Biochemist: Which surface of the target does the binder cover?

Structural biologist: A mostly helical stretch near the C-terminus of a DUF5082 domain-containing protein from Lachnospiraceae, where hydrophobic side chains run between charged ones. The 80-residue minibinder lays two helices along it. The structures and the changes in binding are all computed, not measured in the lab.

Biochemist: The target sequence is: MNDTKIDAMFEILQTITKDITDMKKDITDMKKDMTDMKKDILGLKEETRDIRLHIENVTDKNISLLAENYCNLVQKLDENNKVTDNQLAYQIKVNYLISDMEKVKQEVAEIKKRIS

The starting binder, our first parent, is: SNSSGDSSAEIQREIRRLLVTINSLIFRAKAQLKDVEDDLAAHLASDEDNEGQIAVDKSRKATLQIIIATLKADRAALLN

In silico complex, binder last:
């Protein structure tokens, strides 16, 4: 009876020792994983810095250049439309003047024939 | 006879109508010429490279001057 209890306690102690050993291994594995994650975080921080610098120094400058060129193009198109509209308005006015002038010229010629 | 050298009242009314029409056309042509002369003066005073636009302005001016001269000749023909 005392030997049976001593054997059961020894078996429990062996189980506890194995569990502690397994927990130590798990803690060691977690420490390695945390070290690897810290390395990955530092790598991502460096890559994020490089991306930010590329955006600020290249991408944002290229967008600003495109926006300036777009504004310049829009201005040139507006100027061309204004010039085209002015030329059309001039031509319409002059065509009416010429048409009316030719009609009057014919009427003057007809009156001159009746007078002569 | 009734077809004498005297102008009928109808012919005189037609001559006056034509004179009013011609004077109206001269006024319209002179208004357009003023606009072209203002455009030409502005382009000549600009520091920008406006050589093409100046050539167009000069051509427009010459055309309107010819129209005015033609209308004045027709008016003179009615007044003699």
């Amino acid at each position: 009876m005392n030997d049976t209890k001593i054997d059961a306690m020894f078996e429990i102690l062996q189980t506890i020792t194995k569990d502690i050993t397994d927990m130590k291994k798990d803690i060691t594995d977690m420490k390695k994983d945390m070290t690897d994650m810290k390395k990955d975080i530092l790598g991502l921080k460096e890559e994020t810095r490089d991306i930010r610098l590329h955006i600020e120094n290249v991408t944002d400058k290229n967008i600003s250049l495109l926006a300036e060129n777009y504004c310049n193009l829009v201005q040139k198109l507006d100027e061309n439309n204004k010039v085209t509209d002015n030329q059309l308005a001039y031509q319409i006015k002059v065509n009416y003047l010429i048409s009316d002038m030719e009609k009057v010229k014919q009427e003057v010629a007809e009156i001159k024939k009746r007078i002569s | 006879s009734n077809s004498s050298g005297d102008s009928s009242a109808e012919i005189q009314r037609e001559i006056r109508r034509l004179l009013v029409t011609i004077n109206s056309l001269i006024f319209r042509a002179k208004a357009q010429l003023k606009d072209v002369e203002d455009d030409l003066a502005a382009h000549l005073a600009s520091d920008e490279d406006n050589e093409g636009q100046i050539a167009v302005d000069k051509s427009r001016k010459a055309t309107l001057q010819i129209i005015i001269a033609t209308l004045k000749a027709d008016r003179a023909a009615l007044l003699n």

If the binder swaps E14N/L71K were made, would you call the result a stronger or weaker binder?

Structural biologist: Far weaker, by prediction. In the parent, Glu14 on helix 1 rests against target Ile111, near the like charge of target Glu107, and Leu71 on helix 2 meets target Met101. The variant has no reliable placement on the target. A charged lysine may suit that methionine poorly, but either swap could be responsible.

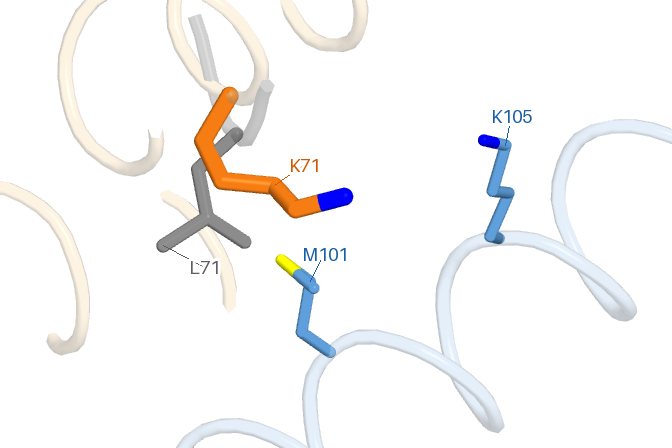
L71K near target Met101 and Lys105, overlaid on the parent's pose, with the old side chain gray, the new one orange and target residues blue. Here and below, any dashes link polar atoms that lie close in one sampled model; the description keeps to bonds found in a majority of the models.

Biochemist: Would the L18M/L71M variant hurt the binder's grip on the target?

Structural biologist: Yes, predicted binding weakens sharply. Binder Leu18, on helix 1, lies against target Glu107 and Val108, and Leu71 against target Met101. With the methionines, no dependable complex emerges. Both stay hydrophobic, so leucine's branched shape may matter at one or both sites.

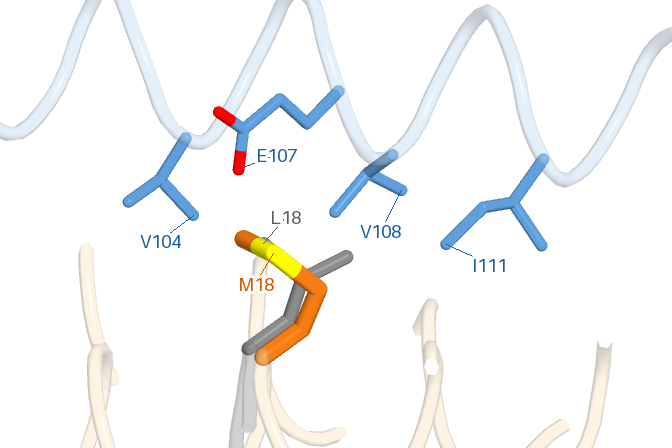
L18M with target Val104, Glu107, Val108 and Ile111.

Biochemist: What's Q53E/D74L likely to do to binding?

Structural biologist: Likely nothing, so the parent stays. On helix 2, Asp74 only grazes target Lys105 and Val108, whereas leucine settles against both. Binder Gln53 brushes target Val83, and glutamate there finds no lasting partner. The added hydrophobic contact brings this pair no net predicted gain.

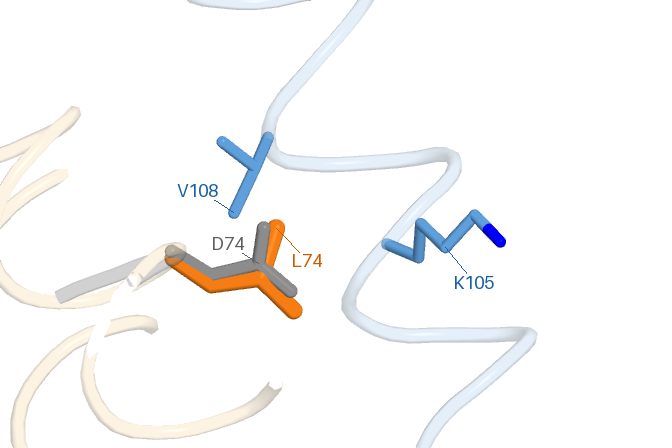
D74L with target Lys105 and Val108, the parent overlaid on the variant's pose.

Biochemist: If I15S/L71Y were adopted, would it be worth keeping for binding purposes?

Structural biologist: No, computed binding declines steeply. Binder Ile15, on helix 1, covers target Ile111, and Leu71 covers target Met101. Serine may leave a hydrophobic gap and tyrosine may crowd its neighbours, but the variant's position is too uncertain to tell.

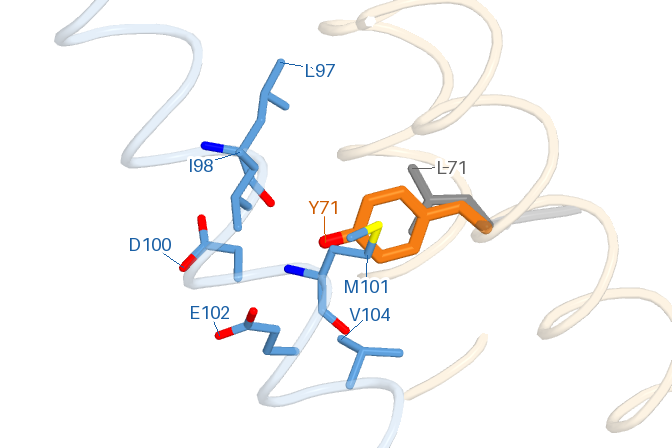
L71Y overlaid on the parent's pose, near target Leu97, Ile98, Met101 and Val104.

Biochemist: If the parent acquires E14K/L18G, which direction does binding move?

Structural biologist: Far downward, most likely. Lysine at 14 could in principle attract target Glu107, but glycine at 18 removes the side chain touching target Glu107 and Val108, and tends to destabilize helices. There is no trustworthy bound structure, and the two effects can't be separated.

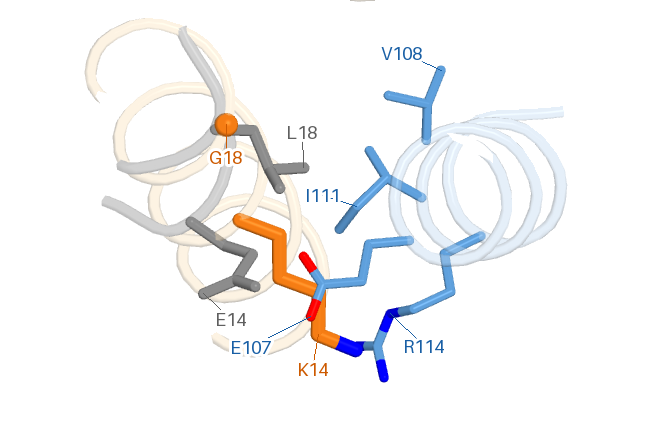
E14K/L18G overlaid on the parent's pose, with target Glu107, Val108, Ile111 and Arg114.

Biochemist: With E14M alone, would you call the binder stronger or weaker?

Structural biologist: Much weaker in the prediction. Methionine removes the apparent repulsion from target Glu107 and looks suited to target Ile111, yet the binder no longer finds a convincing position. The contacts don't explain that. Since Glu14 is sensitive by itself, its replacement may also account for the earlier losses involving asparagine and lysine there.

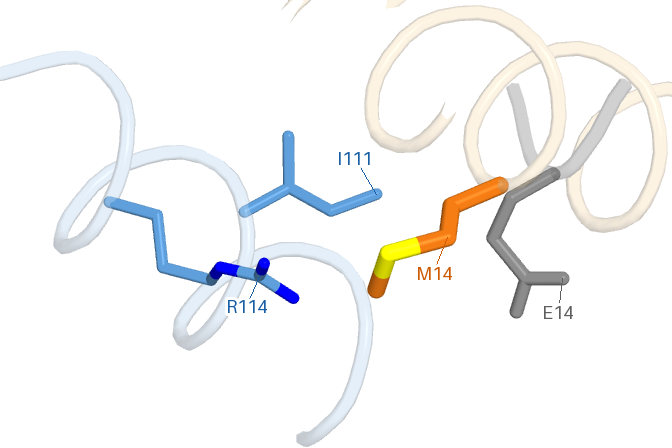
E14M with target Ile111 and Arg114.

Biochemist: Would R60N hurt the binder's grip?

Structural biologist: No, it is predicted to improve it, and this variant becomes the parent. Arg60 on helix 2 leans on target Tyr90, while asparagine only skims target Gln87, Tyr90, Gln91 and Val94. The gains appear elsewhere: binder Asp35 and Asp39 now meet Tyr90, and binder Gln53 hydrogen-bonds to the backbone of target Lys82. Removing the long, charged arginine may let this end settle closer.

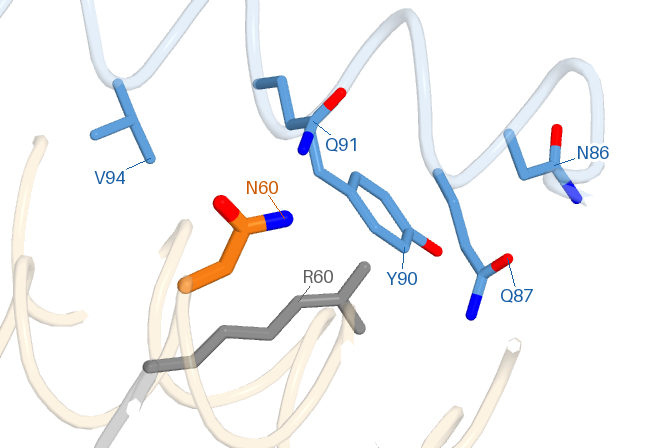
R60N with target Gln87, Tyr90, Gln91 and Val94.

Biochemist: What's H43Q/I67L likely to do?

Structural biologist: Likely diminish binding. Position 43 on helix 1 stays peripheral, brushing target Gln87 and, as glutamine, Thr84 too. On helix 2, Ile67 contacts target Ile98 and Met101, whereas leucine shifts to Leu97 and Ile98. Binder Thr63 also loses target Ile98, and binder Asp74 loses target Lys105. The altered branching may disturb helix 2's fit, though this pair alone can't establish that.

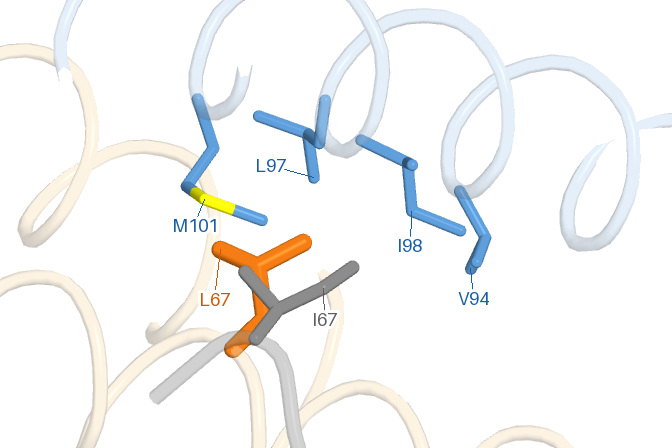
I67L with target Val94, Leu97, Ile98 and Met101.

Biochemist: Would D57E be worth keeping?

Structural biologist: No, modelled binding declines with it. Asp57 on helix 2 hydrogen-bonds to target Gln87. Glutamate, one carbon longer, gives that up and merely grazes target Asn86 and Tyr90. Binder Asp35 and Asp39 lose their packing against Tyr90, and Gln53 loses its bond to target Lys82. Asp39 gains a hydrogen bond to Tyr90 and binder Gln32 reaches target Leu97, apparently without compensating. The charge is unchanged, so length seems to be the problem.

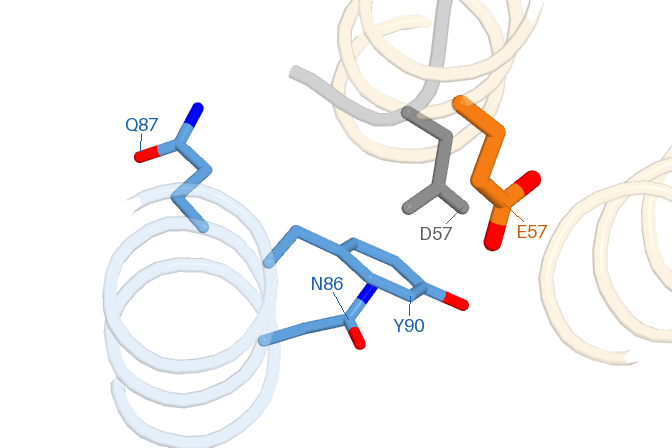
D57E with target Asn86, Gln87 and Tyr90.

Biochemist: Suppose the parent acquires D49Q. Which way does binding move?

Structural biologist: Probably nowhere; the prediction stays flat. Position 49 sits in a binder loop, and neither side chain holds a contact with the target. Binder Glu14 turns up close to target Glu107, with no evident consequence. The swap isn't kept.

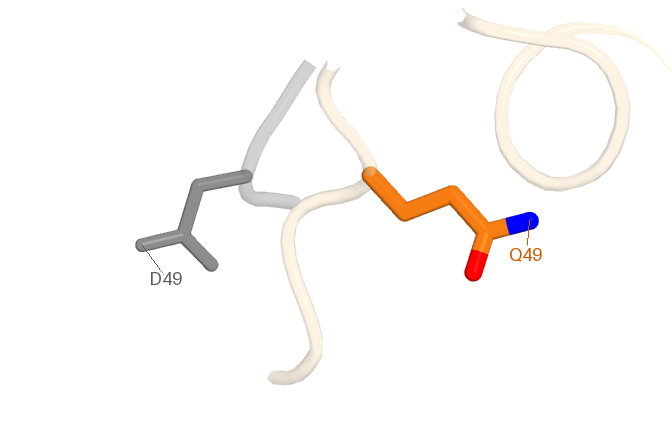
D49Q, with the parent overlaid on the variant's pose and no target residue near enough to draw.

Biochemist: Would H43Q by itself make a stronger or weaker binder?

Structural biologist: Neither; predicted binding is comparable, and the parent stays. Histidine lightly touches target Gln87, and glutamine does the same to Thr84 and Gln87. Because this swap is harmless on the same parent, I67L is the likely cause of the loss with H43Q/I67L.

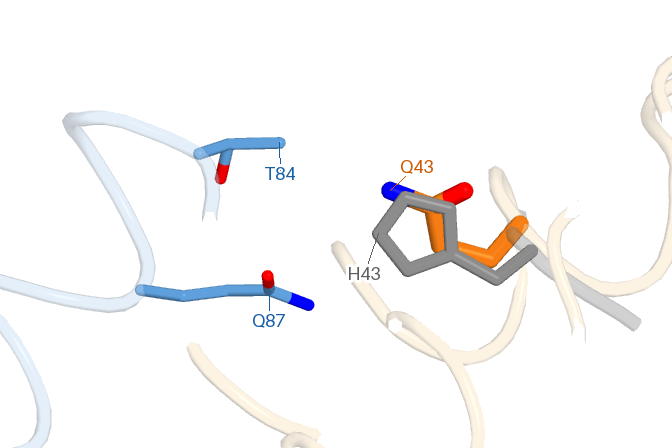
H43Q with target Thr84 and Gln87.

Biochemist: Would Q32T/A77E hurt the grip?

Structural biologist: No, the computed grip improves, and both swaps enter the parent. On helix 1, Gln32 touches target Tyr90 and Lys93, while threonine keeps only Lys93. On helix 2, residue 77 hydrogen-bonds through its backbone to target Lys112 before and after. Glutamate may add attraction to that lysine, but neither swap is isolated. Binder Asp74 also loses target Lys105, and Glu14 approaches target Glu107, so the contacts don't clearly explain the gain.

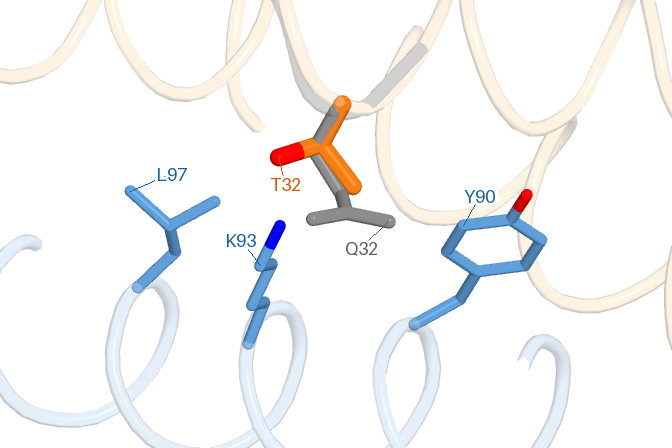
Q32T with target Tyr90, Lys93 and Leu97, the parent overlaid on the variant's pose.

Biochemist: What's D57N likely to do to binding?

Structural biologist: Likely nothing, and Asp57 stays. Asparagine preserves both the hydrogen bond and the packing with target Gln87. Together with the predicted loss for glutamate, that suggests reach matters more than charge here.

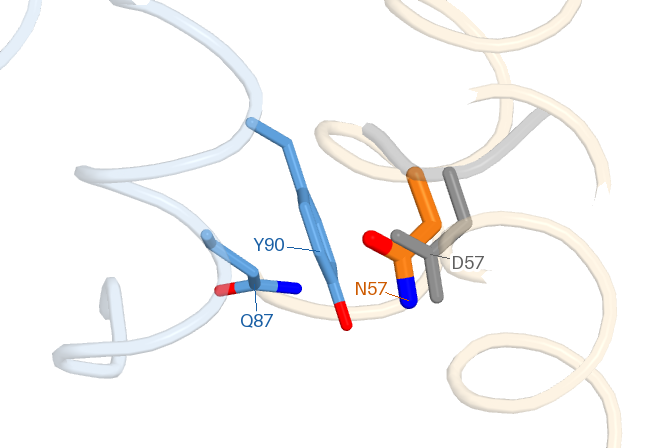
D57N with target Gln87 and Tyr90.

Biochemist: If N60Q/L78Q were adopted, would it be worth keeping?

Structural biologist: Not especially; expected binding barely changes. In this parent, Asn60 rests on target Val94. Glutamine instead hydrogen-bonds to target Gln91 and the backbone of Gln87. Near the end of helix 2, residue 78 contacts target Val108 either way. Binder Leu18 gains target Val104, but Glu14 leaves target Glu107 and Ile111, and Asp57 stops packing against Gln87. New hydrogen bonds needn't pay off, since polar groups must shed water to form them.

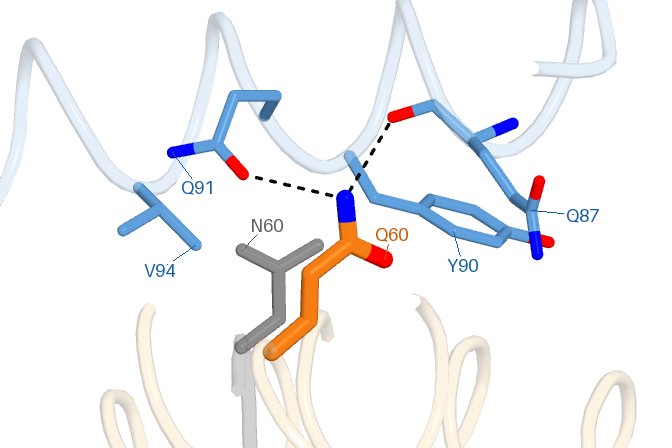
N60Q with target Gln87, Tyr90, Gln91 and Val94.

Biochemist: And if the parent acquires N60L/D74L, which direction does binding move?

Structural biologist: Upward, by prediction, and this becomes the parent. Leu60 extends asparagine's contact with target Val94 to Tyr90 and Gln91. Leu74 sits firmly against target Lys105 and Val108, which aspartate only skims. Leucine plausibly suits the tyrosine ring, the valines and the lysine's hydrocarbon stem. The flat Q53E/D74L result hints that Leu60 matters more, but that variant has a different parent and a second swap, so the credit remains open.

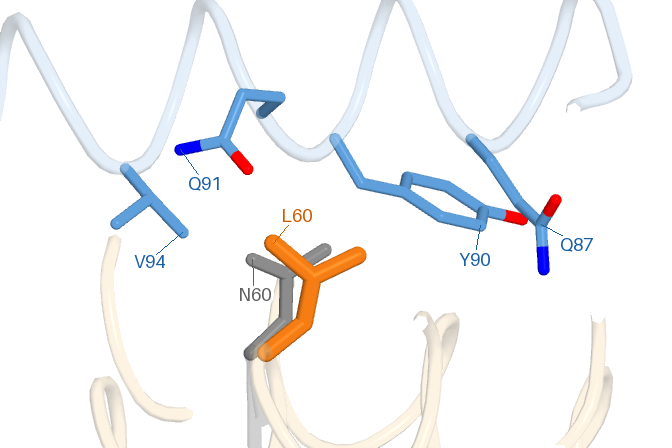
N60L with target Gln87, Tyr90, Gln91 and Val94.

Biochemist: With L18H/H43F, would you call the result stronger or weaker?

Structural biologist: Neither; it is predicted to be comparable, so the parent stays. Leu18 contacts target Glu107 and Val108, whereas histidine hydrogen-bonds to Glu107 and lies against it and Ile111. Phe43 only brushes target Thr84 and Gln87, as peripheral as the histidine it replaces. Target Arg114 trades its contact with binder Ile11 for a salt bridge with binder Glu14. These exchanges may roughly cancel.

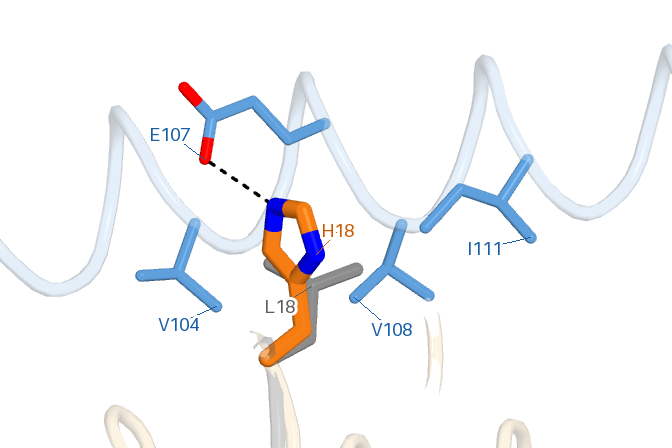
L18H with target Val104, Glu107, Val108 and Ile111.

Biochemist: Which design comes out best overall?

Structural biologist: The one carrying Q32T/R60L/D74L/A77E relative to the start. Its predicted binding is far better, and its interface is modelled with confidence. Its sequence is: SNSSGDSSAEIQREIRRLLVTINSLIFRAKATLKDVEDDLAAHLASDEDNEGQIAVDKSLKATLQIIIATLKALRAELLN

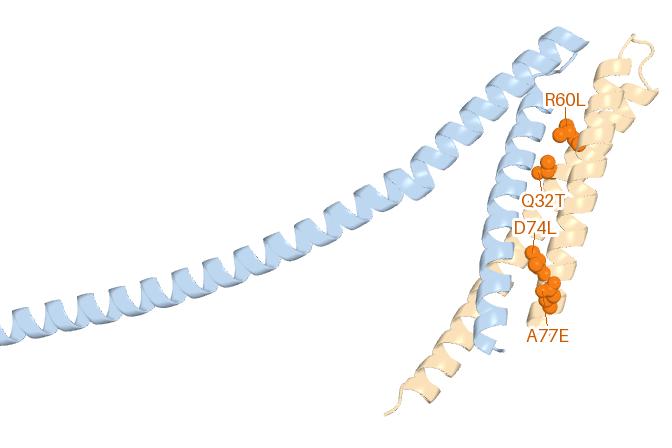
The whole final complex, with the target pale blue, the binder pale orange and the side chains that differ from the start as orange spheres.

Biochemist: So what does this target want from a binder?

Structural biologist: The predictions favor a long hydrophobic stripe with polar edges. On binder helix 2, Leu60 and Leu64 cover target Val94, Ile67 and Leu71 cover Met101, and Leu74 and Leu78 cover Val108. On helix 1, Ile15, Leu18 and Ile22 meet target Ile111, Val108 and Val104 respectively, while Asp35, Val36 and Asp39 gather around target Tyr90.

At the edges, they favor a short hydrogen-bonding residue at binder position 57, aspartate or asparagine, for target Gln87. The final model also has salt bridges from binder Arg17, Arg28 and Glu77 to target Glu107, Asp100 and Lys112 respectively, though none is tested separately. Binder positions 43 and 49 appear tolerant.

They argue against arginine at binder position 60, glutamate at 57 and probably leucine at 67. They also favor keeping Glu14 despite its like-charged neighbour. Ile15 and Leu71 are safest left alone, and methionine and glycine are best avoided at 18, although those warnings rest only on paired swaps.